# What does GlcNAc-PI de-N-acetylase want from a nanobody?

Target, GlcNAc-PI de-N-acetylase from Actinomycetes: MTGARFTVVSFHAHPDDEALLTGGTLARAAAEGHRVVLVVATAGEAGLASPLELADLAERRTRELAASAAALGIARVEVLGYRDSRFGEVDLDEAANRVADILRAERADVLTTYDAAGGYGHPDHVQVHRVGRRAAELARTPVVLEATLDRGLIDRVVRTLRQLSRVVPVPELPDTSRAFTARADLTHQVDVRAHLDAKLAALRAHASQAGGGPRTLALLLRLPKPLARRVLGREWFREVGRRPGEHLVDDIFASLRRSGAWQVPGATLAP
Starting nanobody, the first template, with both chains numbered sequentially: EVQLVESGGGVVQPGGSLRLSCVASRIDLDLGSTAWYRQTPGNQRDWLATIFLIGFTEYADSVKGRFTVSRDNAKNTVYLQMNSLRPEDTALYYCRDYQRDYWGQGTLVTVSS

Folding the sequences together gives this model.
């Protein structure tokens, strides 16, 4: 007996964010038979000087995003067309109404947005958090998951690099004490190791970008498979309105499956 | 109610320096990113500088090398150090909190030639 089929809308600021933060979770949901829709606020364009260069970049980024979506099993991609690095300046209600229209049209059961900090604090990521939360309110989406990272893990990495800086040069280290989400506030840790190949394929789709894509992405793609599974094989969320428990939940649909014994197999829904 | 209060504006000669302060109440600036903007009459607000949650900074090309943004978490304050001021830097200067999208009321800087 299989459970109900759900719809997930995943909302991100820039192309490649979907693969990094949620790629494994989206691939897993698609593989389990759920509908996955991707919404990206910007096309990730550089500040190009000419309309021809911008058109070329937009076309290339669209092909890359489509390739990433295909690797993850995403059924629909929407690019909202806001300017890269300027989404934080867009009117909240304007953007939220656009996302809410998509949530309603798809009858979304789950929205993924970003944590309140916007990860490391980029204004476009903070705006995704605000817009996503407001859109879910407008559309009455039942489940809202804030994609994030485990701050405890990030703090451990930074501390290790600080110790190494005593013997090797390292760049100035960030203050991550308030970045992402504290372990105590997390609700989900999704195991995506079975979908690592899909996540890596989605990341590779973006790494072909001309103009020097992120160096972090290039390094991640060169990791040996065992290390890649450790680094990229888990994805974290905070569910809005859910009290964090002793254990992290592996299933992003858990709130919707609350009483499996009450589900009626094969129930027919009118369109 | 969240408040952002800018201060430190005033009149200065070209080549001079000023340090602006943005003090927050009822919101913790170290939980988010803060930016400085400026506005001349009849124009939109121009972004100048951001200090990110993690402490890294970015600057508009027009002020890079002359302006420095910093944060004092103990005082819940973000600063804008403005050096080598020019008459075109004359404007009303605002701080903006990205967590809740609050703006201060502004502090006036006049650089007289």
């Amino acid at each position: 007996m299989t459970g109900a089929r759900f719809t997930v809308v995943s909302f991100h600021a820039h192309p490649d964010d979907e693969a990094l933060l949620t790629g494994g979770t989206l691939a897993r949901a698609a593989a389990e038979g759920h509908r996955v829709v991707l919404v990206v606020a910007t096309a990730g364009e550089a500040g190009l000087a000419s309309p021809l260069e911008l058109a070329d970049l937009a076309e290339r980024r669209t092909r890359e995003l489509a390739a990433s979506a295909a690797a993850l099993g995403i059924a629909r991609v929407e690019v909202l067309g806001y300017r890269d690095s300027r989404f934080g300046e867009v009117d909240l209600d304007e953007a939220a109404n656009r996302v809410a229209d998509i949530l309603r049209a798809e009858r979304a059961d789950v929205l993924t947005t970003y944590d309140a900090a916007g990860g490391y604090g980029h204004p476009d990521h903070v705006q995704v958090h605000r817009v996503g939360r407001r859109a879910a309110e407008l559309a009455r989406t039942p489940v809202v998951l804030e994609a994030t990272l485990d701050r405890g893990l990030i703090d451990r990495v930074v501390r290790t690099l600080r110790q190494l800086s005593r013997v090797v040069p390292v760049p100035e280290l960030p203050d991550t004490s308030r970045a992402f989400t504290a372990r105590a506030d997390l609700t989900h840790q999704v195991d995506v190791r079975a979908h690592l190949d899909a996540k890596l394929a989605a990341l590779r789709a973006h790494a072909s970008q001309a103009g020097g894509g992120p160096r972090t992405l290039a390094l991640l793609l060169r990791l040996p498979k065992p290390l890649a599974r450790r680094v990229l094989g888990r994805e974290w969320f905070r569910e809005v309105g859910r009290r964090p428990g002793e254990h992290l939940v592996d299933d992003i649909f858990a709130s919707l499956r609350r009483s499996g014994a009450w589900q009626v197999p094969g129930a027919t829904l009118a369109p | 109610e969240v408040q952002l209060v800018e201060s430190g504006g005033g009149v200065v000669q070209p080549g001079g320096s000023l340090r602006l302060s943005c003090v927050a109440s009822r919101i913790d600036l170290d939980l988010g990113s803060t930016a400085w903007y400026r506005q001349t009459p009849g124009n939109q607000r121009d972004w100048l500088a951001t200090i990110f949650l993690i402490g890294f900074t970015e600057y508009a090309d027009s002020v890079k090398g002359r302006f420095t943004v910093s944060r004092d978490n103990a005082k819940n304050t973000v600063y804008l150090q403005m050096n080598s001021l020019r008459p075109e830097d004359t404007a009303l200067y605002y701080c903006r909190d990205y967590q809740r999208d609050y703006w201060g009321q502004g502090t006036l800087v006049t650089v007289s030639s």

Every structure and every change in binding described here is computed by a structure prediction model; nothing has been measured in a laboratory.

## Leucine in place of Tyr98, proline in place of Gln99

Both substitutions sit in CDR3. Tyr98 rests against the target's Pro123, and its backbone hydrogen-bonds to Arg130. Gln99 makes only slight contact with Arg130. Can leucine do the work of the tyrosine, with a proline beside it?

Prediction: the variant is a poorer predicted binder, and the template stays. Its pose is too uncertain to show what replaces the old contacts. One likely factor is that leucine has no aromatic ring to offer Pro123, though the proline may contribute too.

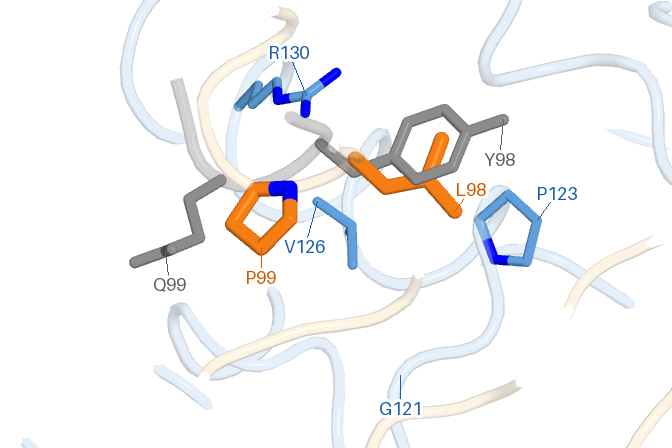
Leucine in place of Tyr98 and proline in place of Gln99, near target residues Pro123, Val126 and Arg130 (old side chains gray, new ones orange, target blue). Only one of the repeated predictions is pictured each time, with dashes for its possible hydrogen bonds; the text counts only contacts that most of the models share.

## Aspartate in place of Leu53, tyrosine in place of Arg96

In CDR2, Leu53 touches Tyr120, Gly121, Arg178 and Ala179 of the target. In CDR3, the Arg96 side chain hydrogen-bonds to the backbone of Gly88, although it also lies near the like-charged Arg130. Does an acid at 53 profit from Arg178, and does tyrosine relieve the crowding of charge?

Prediction: computed binding goes down, so the template is unchanged. No trustworthy pose shows the new contacts. Aspartate probably gives up the nonpolar surface that leucine provides, but the pair leaves the blame unassigned.

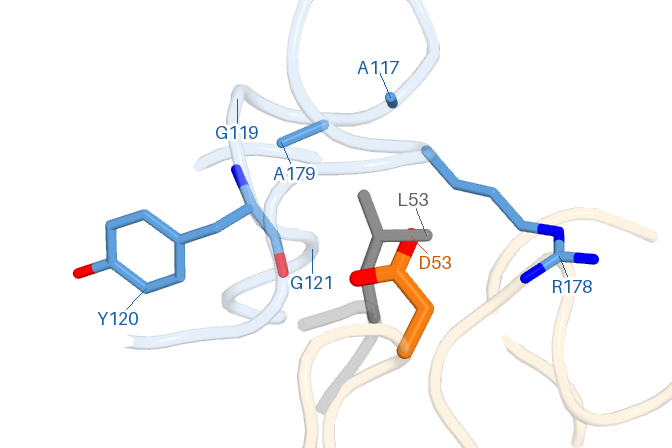
Aspartate in place of Leu53, near target residues Tyr120, Gly121, Arg178 and Ala179.

## Leucine in place of Ser33, alanine in place of Leu53

Ser33, in CDR1, uses its side chain to hydrogen-bond to the backbone of the target's Gly121. Leu53 has the same four neighbors as before. This variant enlarges the first side chain and trims the second. Is that a fair exchange?

Prediction: this one is predicted to bind more weakly, and the template holds. The model does not place the variant reliably. A plausible reason is that leucine cannot make serine's side-chain hydrogen bond; the smaller alanine may also cost contact.

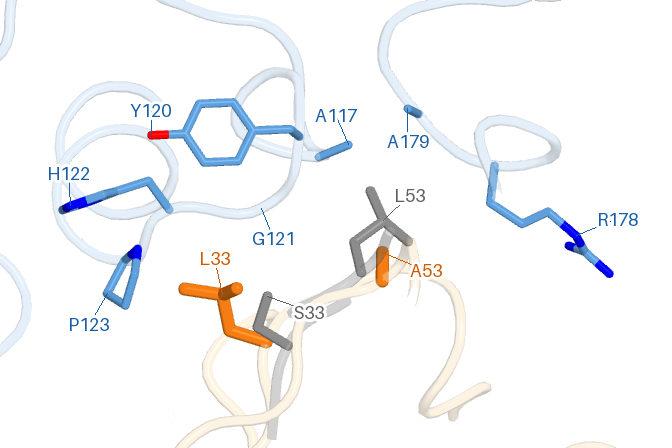
Leucine in place of Ser33 and alanine in place of Leu53, laid onto the template's pose near target residues Tyr120, Gly121, Pro123 and Arg178.

## Glutamate in place of Asp30, proline in place of Leu31

These CDR1 neighbors both face the target's Arg178: Asp30 forms a salt bridge with it, and Leu31 lies against it. Glutamate keeps the negative charge on a longer side chain, while proline is more compact than leucine. What happens around the arginine?

Prediction: the pair is highly beneficial, and the variant becomes the template. Glu30 keeps the salt bridge and now also lies along Arg178, while the backbone of Pro31 hydrogen-bonds to it. Elsewhere, Phe52 gains Tyr120, Ile54 gains Thr176 and Asn73 hydrogen-bonds to Asp175; Leu53 loses Ala179 and Phe56 loses Pro174. Glutamate's extra length likely helps it cover the arginine, but proline's share cannot be separated.

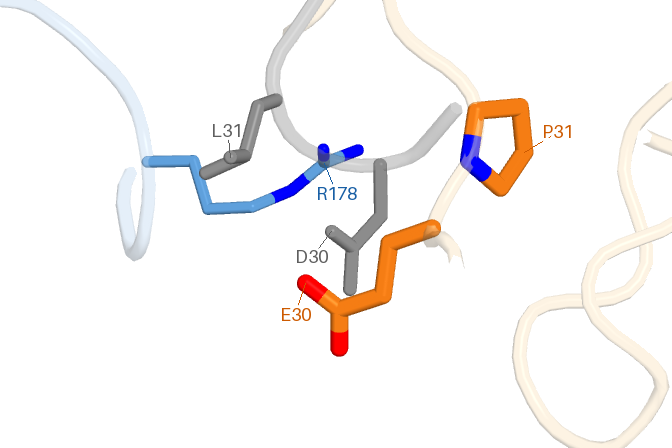
Glutamate in place of Asp30 and proline in place of Leu31, near the target's Arg178.

## Isoleucine in place of Tyr98, phenylalanine in place of Gln99

In the new template, Tyr98 touches Pro123 and Val126 and keeps its backbone hydrogen bond to Arg130. Gln99 is busier than before: its side chain hydrogen-bonds to the backbone of Ala117 and touches Ala117 and Val126. Would more nonpolar surface at both positions suit this patch?

Prediction: the variant is a much poorer predicted binder, so the template remains. Its contacts cannot be read with confidence. Phenylalanine cannot replace glutamine's side-chain hydrogen bond, which may explain part of the drop; the loss of the aromatic ring at 98 may explain another.

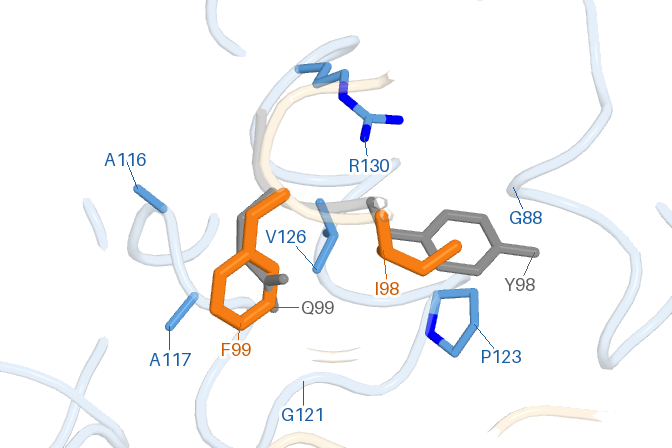
Isoleucine in place of Tyr98 and phenylalanine in place of Gln99, near target residues Ala117, Pro123, Val126 and Arg130.

## Lysine in place of Gly32, histidine in place of Leu53

Gly32, in CDR1, only grazes the target's Arg178. Leu53 now touches Ala117 and Arg178. Can lysine turn a nearly idle position into a useful one while histidine takes over at 53?

Prediction: computed binding goes down sharply, and the template stands. The pose is again unclear. Lysine brings a positive charge toward the positive Arg178, a probable source of repulsion, although histidine could be equally at fault.

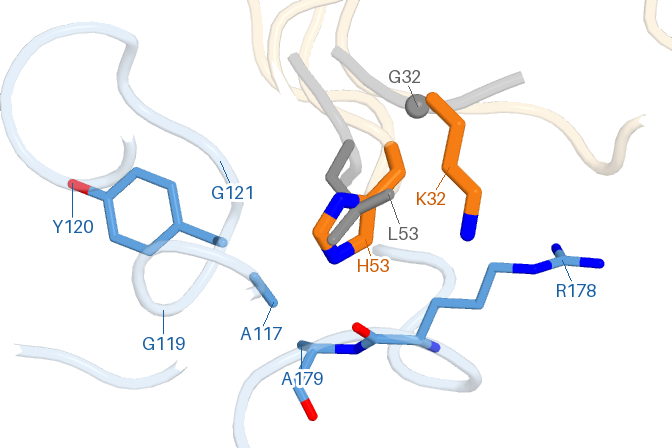
Lysine in place of Gly32 and histidine in place of Leu53, near target residues Ala117, Tyr120 and Arg178.

## Serine in place of Phe52, methionine in place of Ile54

Both residues belong to CDR2. Phe52 touches Tyr120, His122 and Pro123 of the target; Ile54 touches Tyr120, Pro174, Asp175 and Thr176. One substitution removes a large aromatic group, and the other swaps a branched nonpolar chain for a flexible one. How much does the surface notice?

Prediction: the pair is strongly deleterious, leaving the template in place. Here the contacts can be read. Ser52 reaches only Gly121, whereas Met54 keeps Tyr120, Pro174 and Thr176 and adds Ala179. Phe56 gains Tyr120, and Glu58 gains a hydrogen bond to Ser85, without rescuing the result. The small, polar serine probably leaves nonpolar surface uncovered, though methionine's effect is not isolated.

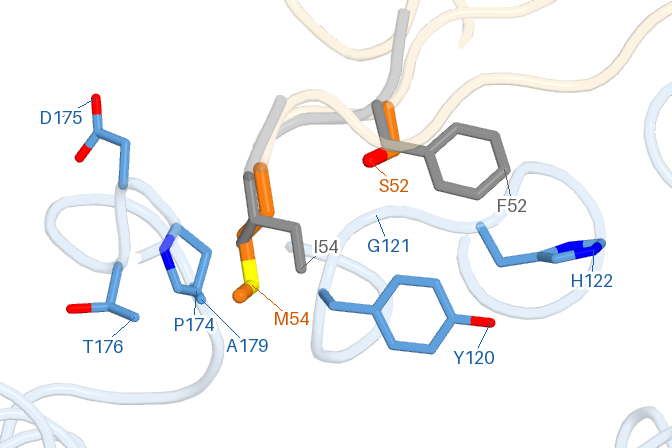
Serine in place of Phe52 and methionine in place of Ile54, near target residues Tyr120, Gly121, His122, Pro174 and Thr176.

## Tyrosine in place of Glu30, lysine in place of Gly32

Glu30 both forms a salt bridge with Arg178 and lies against it, while Gly32 makes slight contact with the same arginine. Could a tyrosine ring replace the acid if lysine arrives two positions away?

Prediction: this variant is predicted to bind far more weakly, and the template is kept. No dependable pose emerges. The likely problem is charge: a negative group facing Arg178 disappears and a positive one appears nearby.

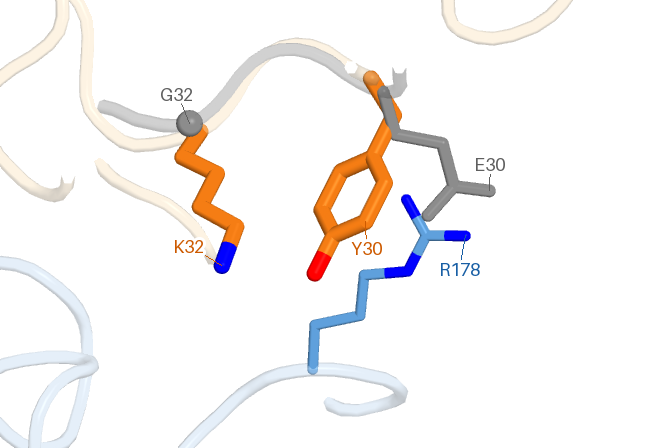
Tyrosine in place of Glu30 and lysine in place of Gly32, near the target's Arg178.

## Threonine in place of Ser33, phenylalanine in place of Tyr98

Ser33 still hydrogen-bonds through its side chain to the backbone of Gly121. Tyr98 touches Pro123 and Val126, with a backbone hydrogen bond to Arg130. Threonine adds a methyl group but keeps the hydroxyl; phenylalanine keeps the ring but drops the hydroxyl. Do such modest changes register?

Prediction: the variant is a better predicted binder and becomes the template. Thr33 retains the hydrogen bond and adds contact with Gly121 and Pro123. Phe98 touches Gly88, Pro123 and Val126, although the backbone bond to Arg130 is gone. The added nonpolar contact plausibly outweighs that loss; which substitution matters more is unknown.

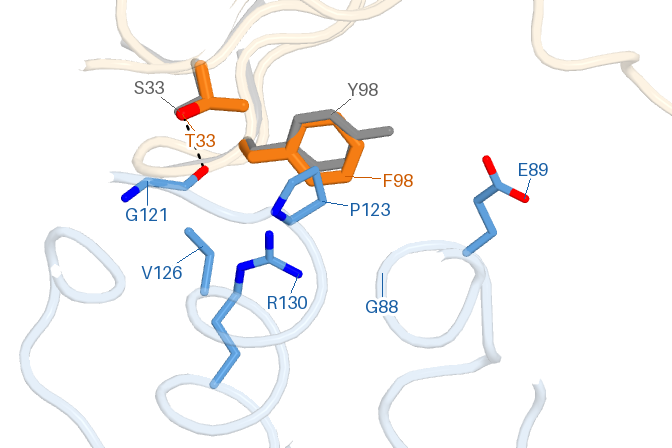
Threonine in place of Ser33 and phenylalanine in place of Tyr98, near target residues Gly88, Gly121, Pro123, Val126 and Arg130.

## Valine in place of Pro31, serine in place of Phe98

The backbone of Pro31 hydrogen-bonds to the target's Arg178, and Phe98 touches Gly88, Pro123 and Val126. Can CDR3 manage with a small polar residue at 98 while valine stands in for proline?

Prediction: computed binding falls steeply, so the template does not change. The new contacts cannot be resolved. Serine offers little nonpolar surface to Pro123 and Val126, a likely cause, but valine's contribution remains open.

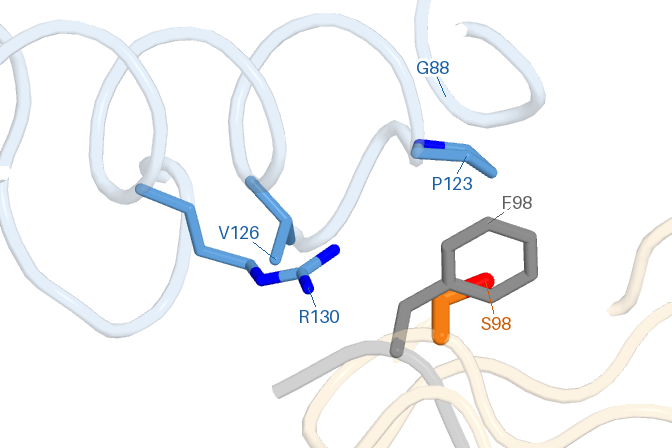
Serine in place of Phe98, near target residues Gly88, Pro123, Val126 and Arg130.

## Isoleucine in place of Glu30, leucine in place of Phe98

Glu30 now meets Arg178 through a salt bridge, side-chain contact and a backbone hydrogen bond. Phe98 has the neighbors just described. Both replacements are nonpolar and of fair size. Is that enough?

Prediction: the pair is severely deleterious, and the template survives. Ile30 still touches Arg178, but both the salt bridge and the hydrogen bond vanish. Leu98 keeps only Pro123 and regains a backbone hydrogen bond to Arg130. Thr33 also loses Pro123, and Tyr37 loses its hydrogen bond to Glu89. Isoleucine has no charge to pair with the arginine, which probably matters, alongside the missing ring at 98.

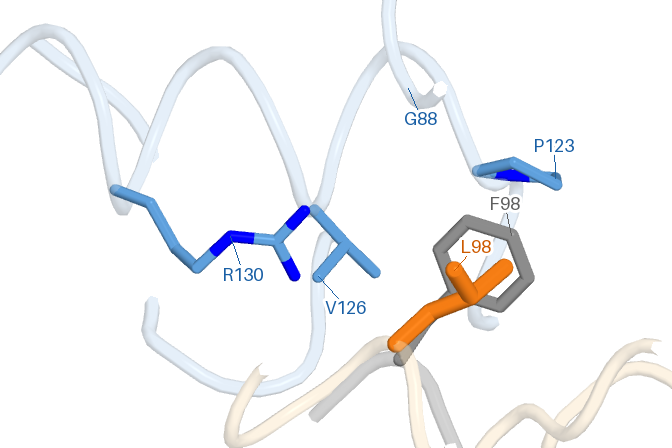
Leucine in place of Phe98, near target residues Gly88, Pro123, Val126 and Arg130.

## Tyrosine in place of Leu53, lysine in place of Asp101

Leu53 touches Arg178, and Asp101, in CDR3, lies against Arg130. Does a larger aromatic group help at 53, and can the charge at 101 be reversed?

Prediction: a much poorer predicted binder results, and the template stays. The variant's pose is not reliable. Lysine places like charge near Arg130, a reasonable suspect, yet tyrosine may also fit badly.

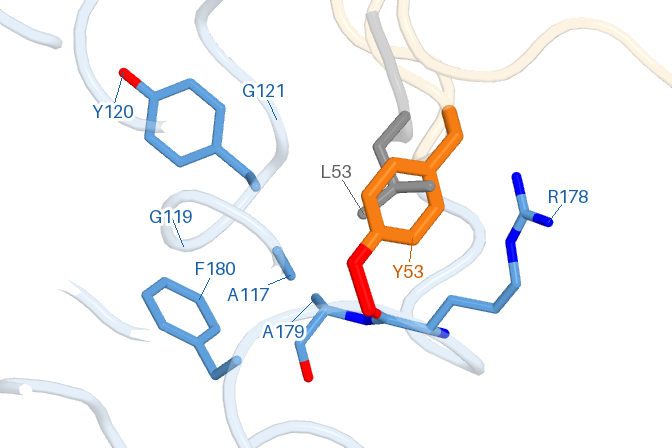
Tyrosine in place of Leu53, near target residues Ala117, Tyr120, Arg178 and Ala179.

## Threonine in place of Pro31, valine in place of Ile54

Pro31 offers its backbone hydrogen bond to Arg178. Ile54 touches Tyr120, Pro174, Asp175 and Thr176, and shares a backbone-to-backbone hydrogen bond with Asp175. Are these exact side chains needed?

Prediction: the pair is neutral, and the template is retained. Thr31 lies against Arg178 instead of hydrogen-bonding to it. Val54 loses Thr176 but keeps its other contacts, including the backbone bond. Leu53 gains Ala179, while Thr33 loses its packing on Gly121. Valine is nonpolar and branched like isoleucine, which may explain the tolerance, though two opposite effects could also cancel.

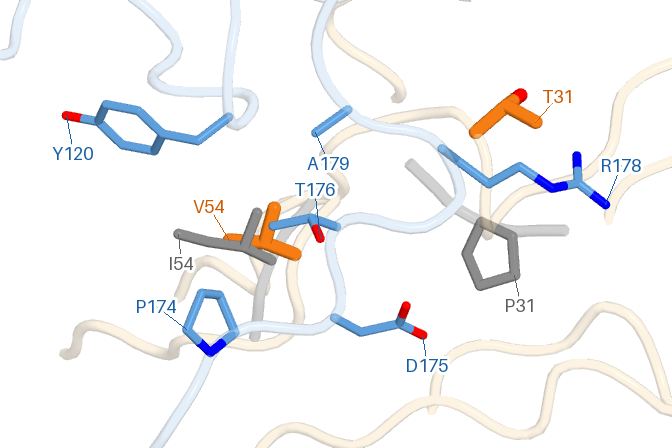
Threonine in place of Pro31 and valine in place of Ile54, near target residues Tyr120, Pro174, Asp175, Thr176 and Arg178.

## Serine in place of Arg100, isoleucine in place of Asp101

Arg100 sits near the like-charged Arg178, which looks unfavorable, while Asp101 lies against Arg130. Does removing both charges ease the interface?

Prediction: the variant is predicted to bind much more weakly, so the template persists. Ser100 and Ile101 each make only slight contact with Arg130. Gln99 shifts its hydrogen bond from the backbone of Ala117 to that of Ala116 and loses its contacts with Ala117 and Val126. Losing the negative charge near Arg130 may hurt more than relieving Arg100 helps.

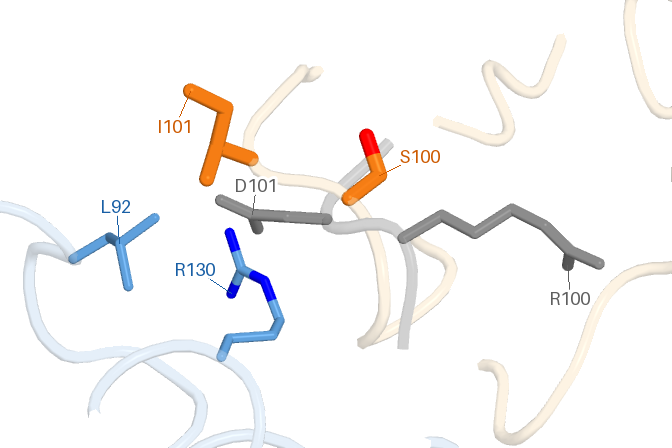
Serine in place of Arg100 and isoleucine in place of Asp101, near target residues Leu92 and Arg130, with the old binder laid onto the new pose.

## Aspartate in place of Leu53, lysine in place of Ile54

Leu53 touches Arg178; Ile54 keeps its four neighbors and its backbone bond with Asp175. Can two opposite charges replace two adjacent nonpolar residues?

Prediction: computed binding drops heavily, and the template is not replaced. The contacts are too uncertain to read. Charged groups are probably poor substitutes for the nonpolar surface lost here.

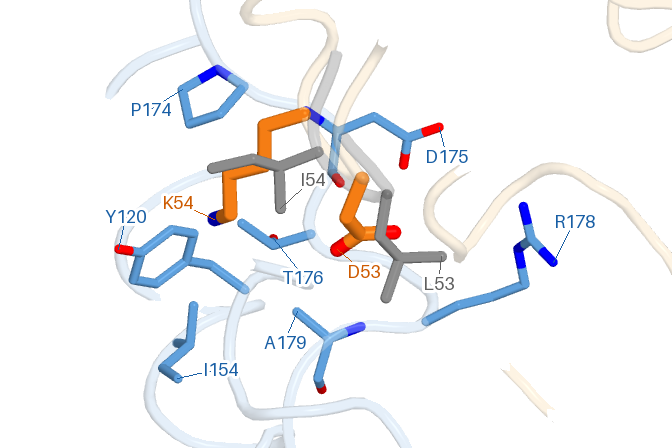
Aspartate in place of Leu53 and lysine in place of Ile54, laid onto the template's pose near target residues Tyr120, Pro174, Asp175, Thr176 and Arg178.

## The best design

The best predicted binder is the variant with Thr33 and Phe98, which also carries Glu30 and Pro31. It is predicted to bind far more tightly than the starting nanobody.

Final nanobody: EVQLVESGGGVVQPGGSLRLSCVASRIDLEPGTTAWYRQTPGNQRDWLATIFLIGFTEYADSVKGRFTVSRDNAKNTVYLQMNSLRPEDTALYYCRDFQRDYWGQGTLVTVSS

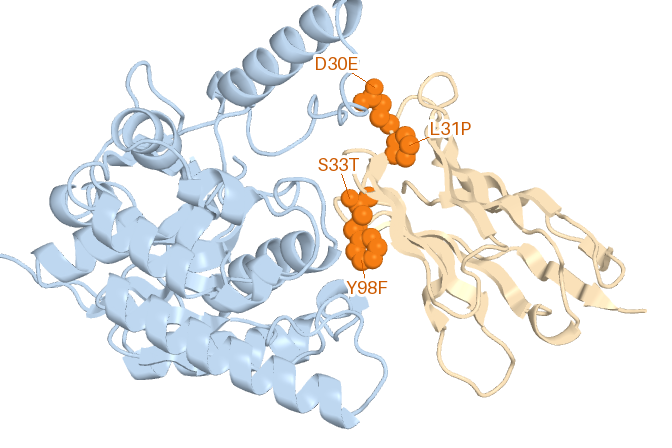
The whole final complex, with the target pale blue, the binder pale orange and the side chains that differ from the start shown as orange spheres.

## What this target wants from a binder

The predictions favor an acid at 30 to pair with the target's Arg178, with glutamate in the best design. Position 31 seems more forgiving, since threonine is neutral alongside Val54. Lysine at 32 is best avoided: both variants carrying it fall far behind, though each has a second substitution.

At 33, a small residue with a hydroxyl suits the backbone of Gly121. CDR2 appears to want an aromatic residue at 52, leucine at 53 and a branched nonpolar residue at 54. Aspartate, alanine, histidine and tyrosine at 53 all appear in losing pairs.

In CDR3, an aromatic residue at 98 suits Pro123 and Val126; leucine, isoleucine and serine there all accompany losses. Gln99 and Asp101 look worth keeping, as does Arg96, which is tested only once. Because every variant changes two residues, these are preferences to test singly, not settled rules.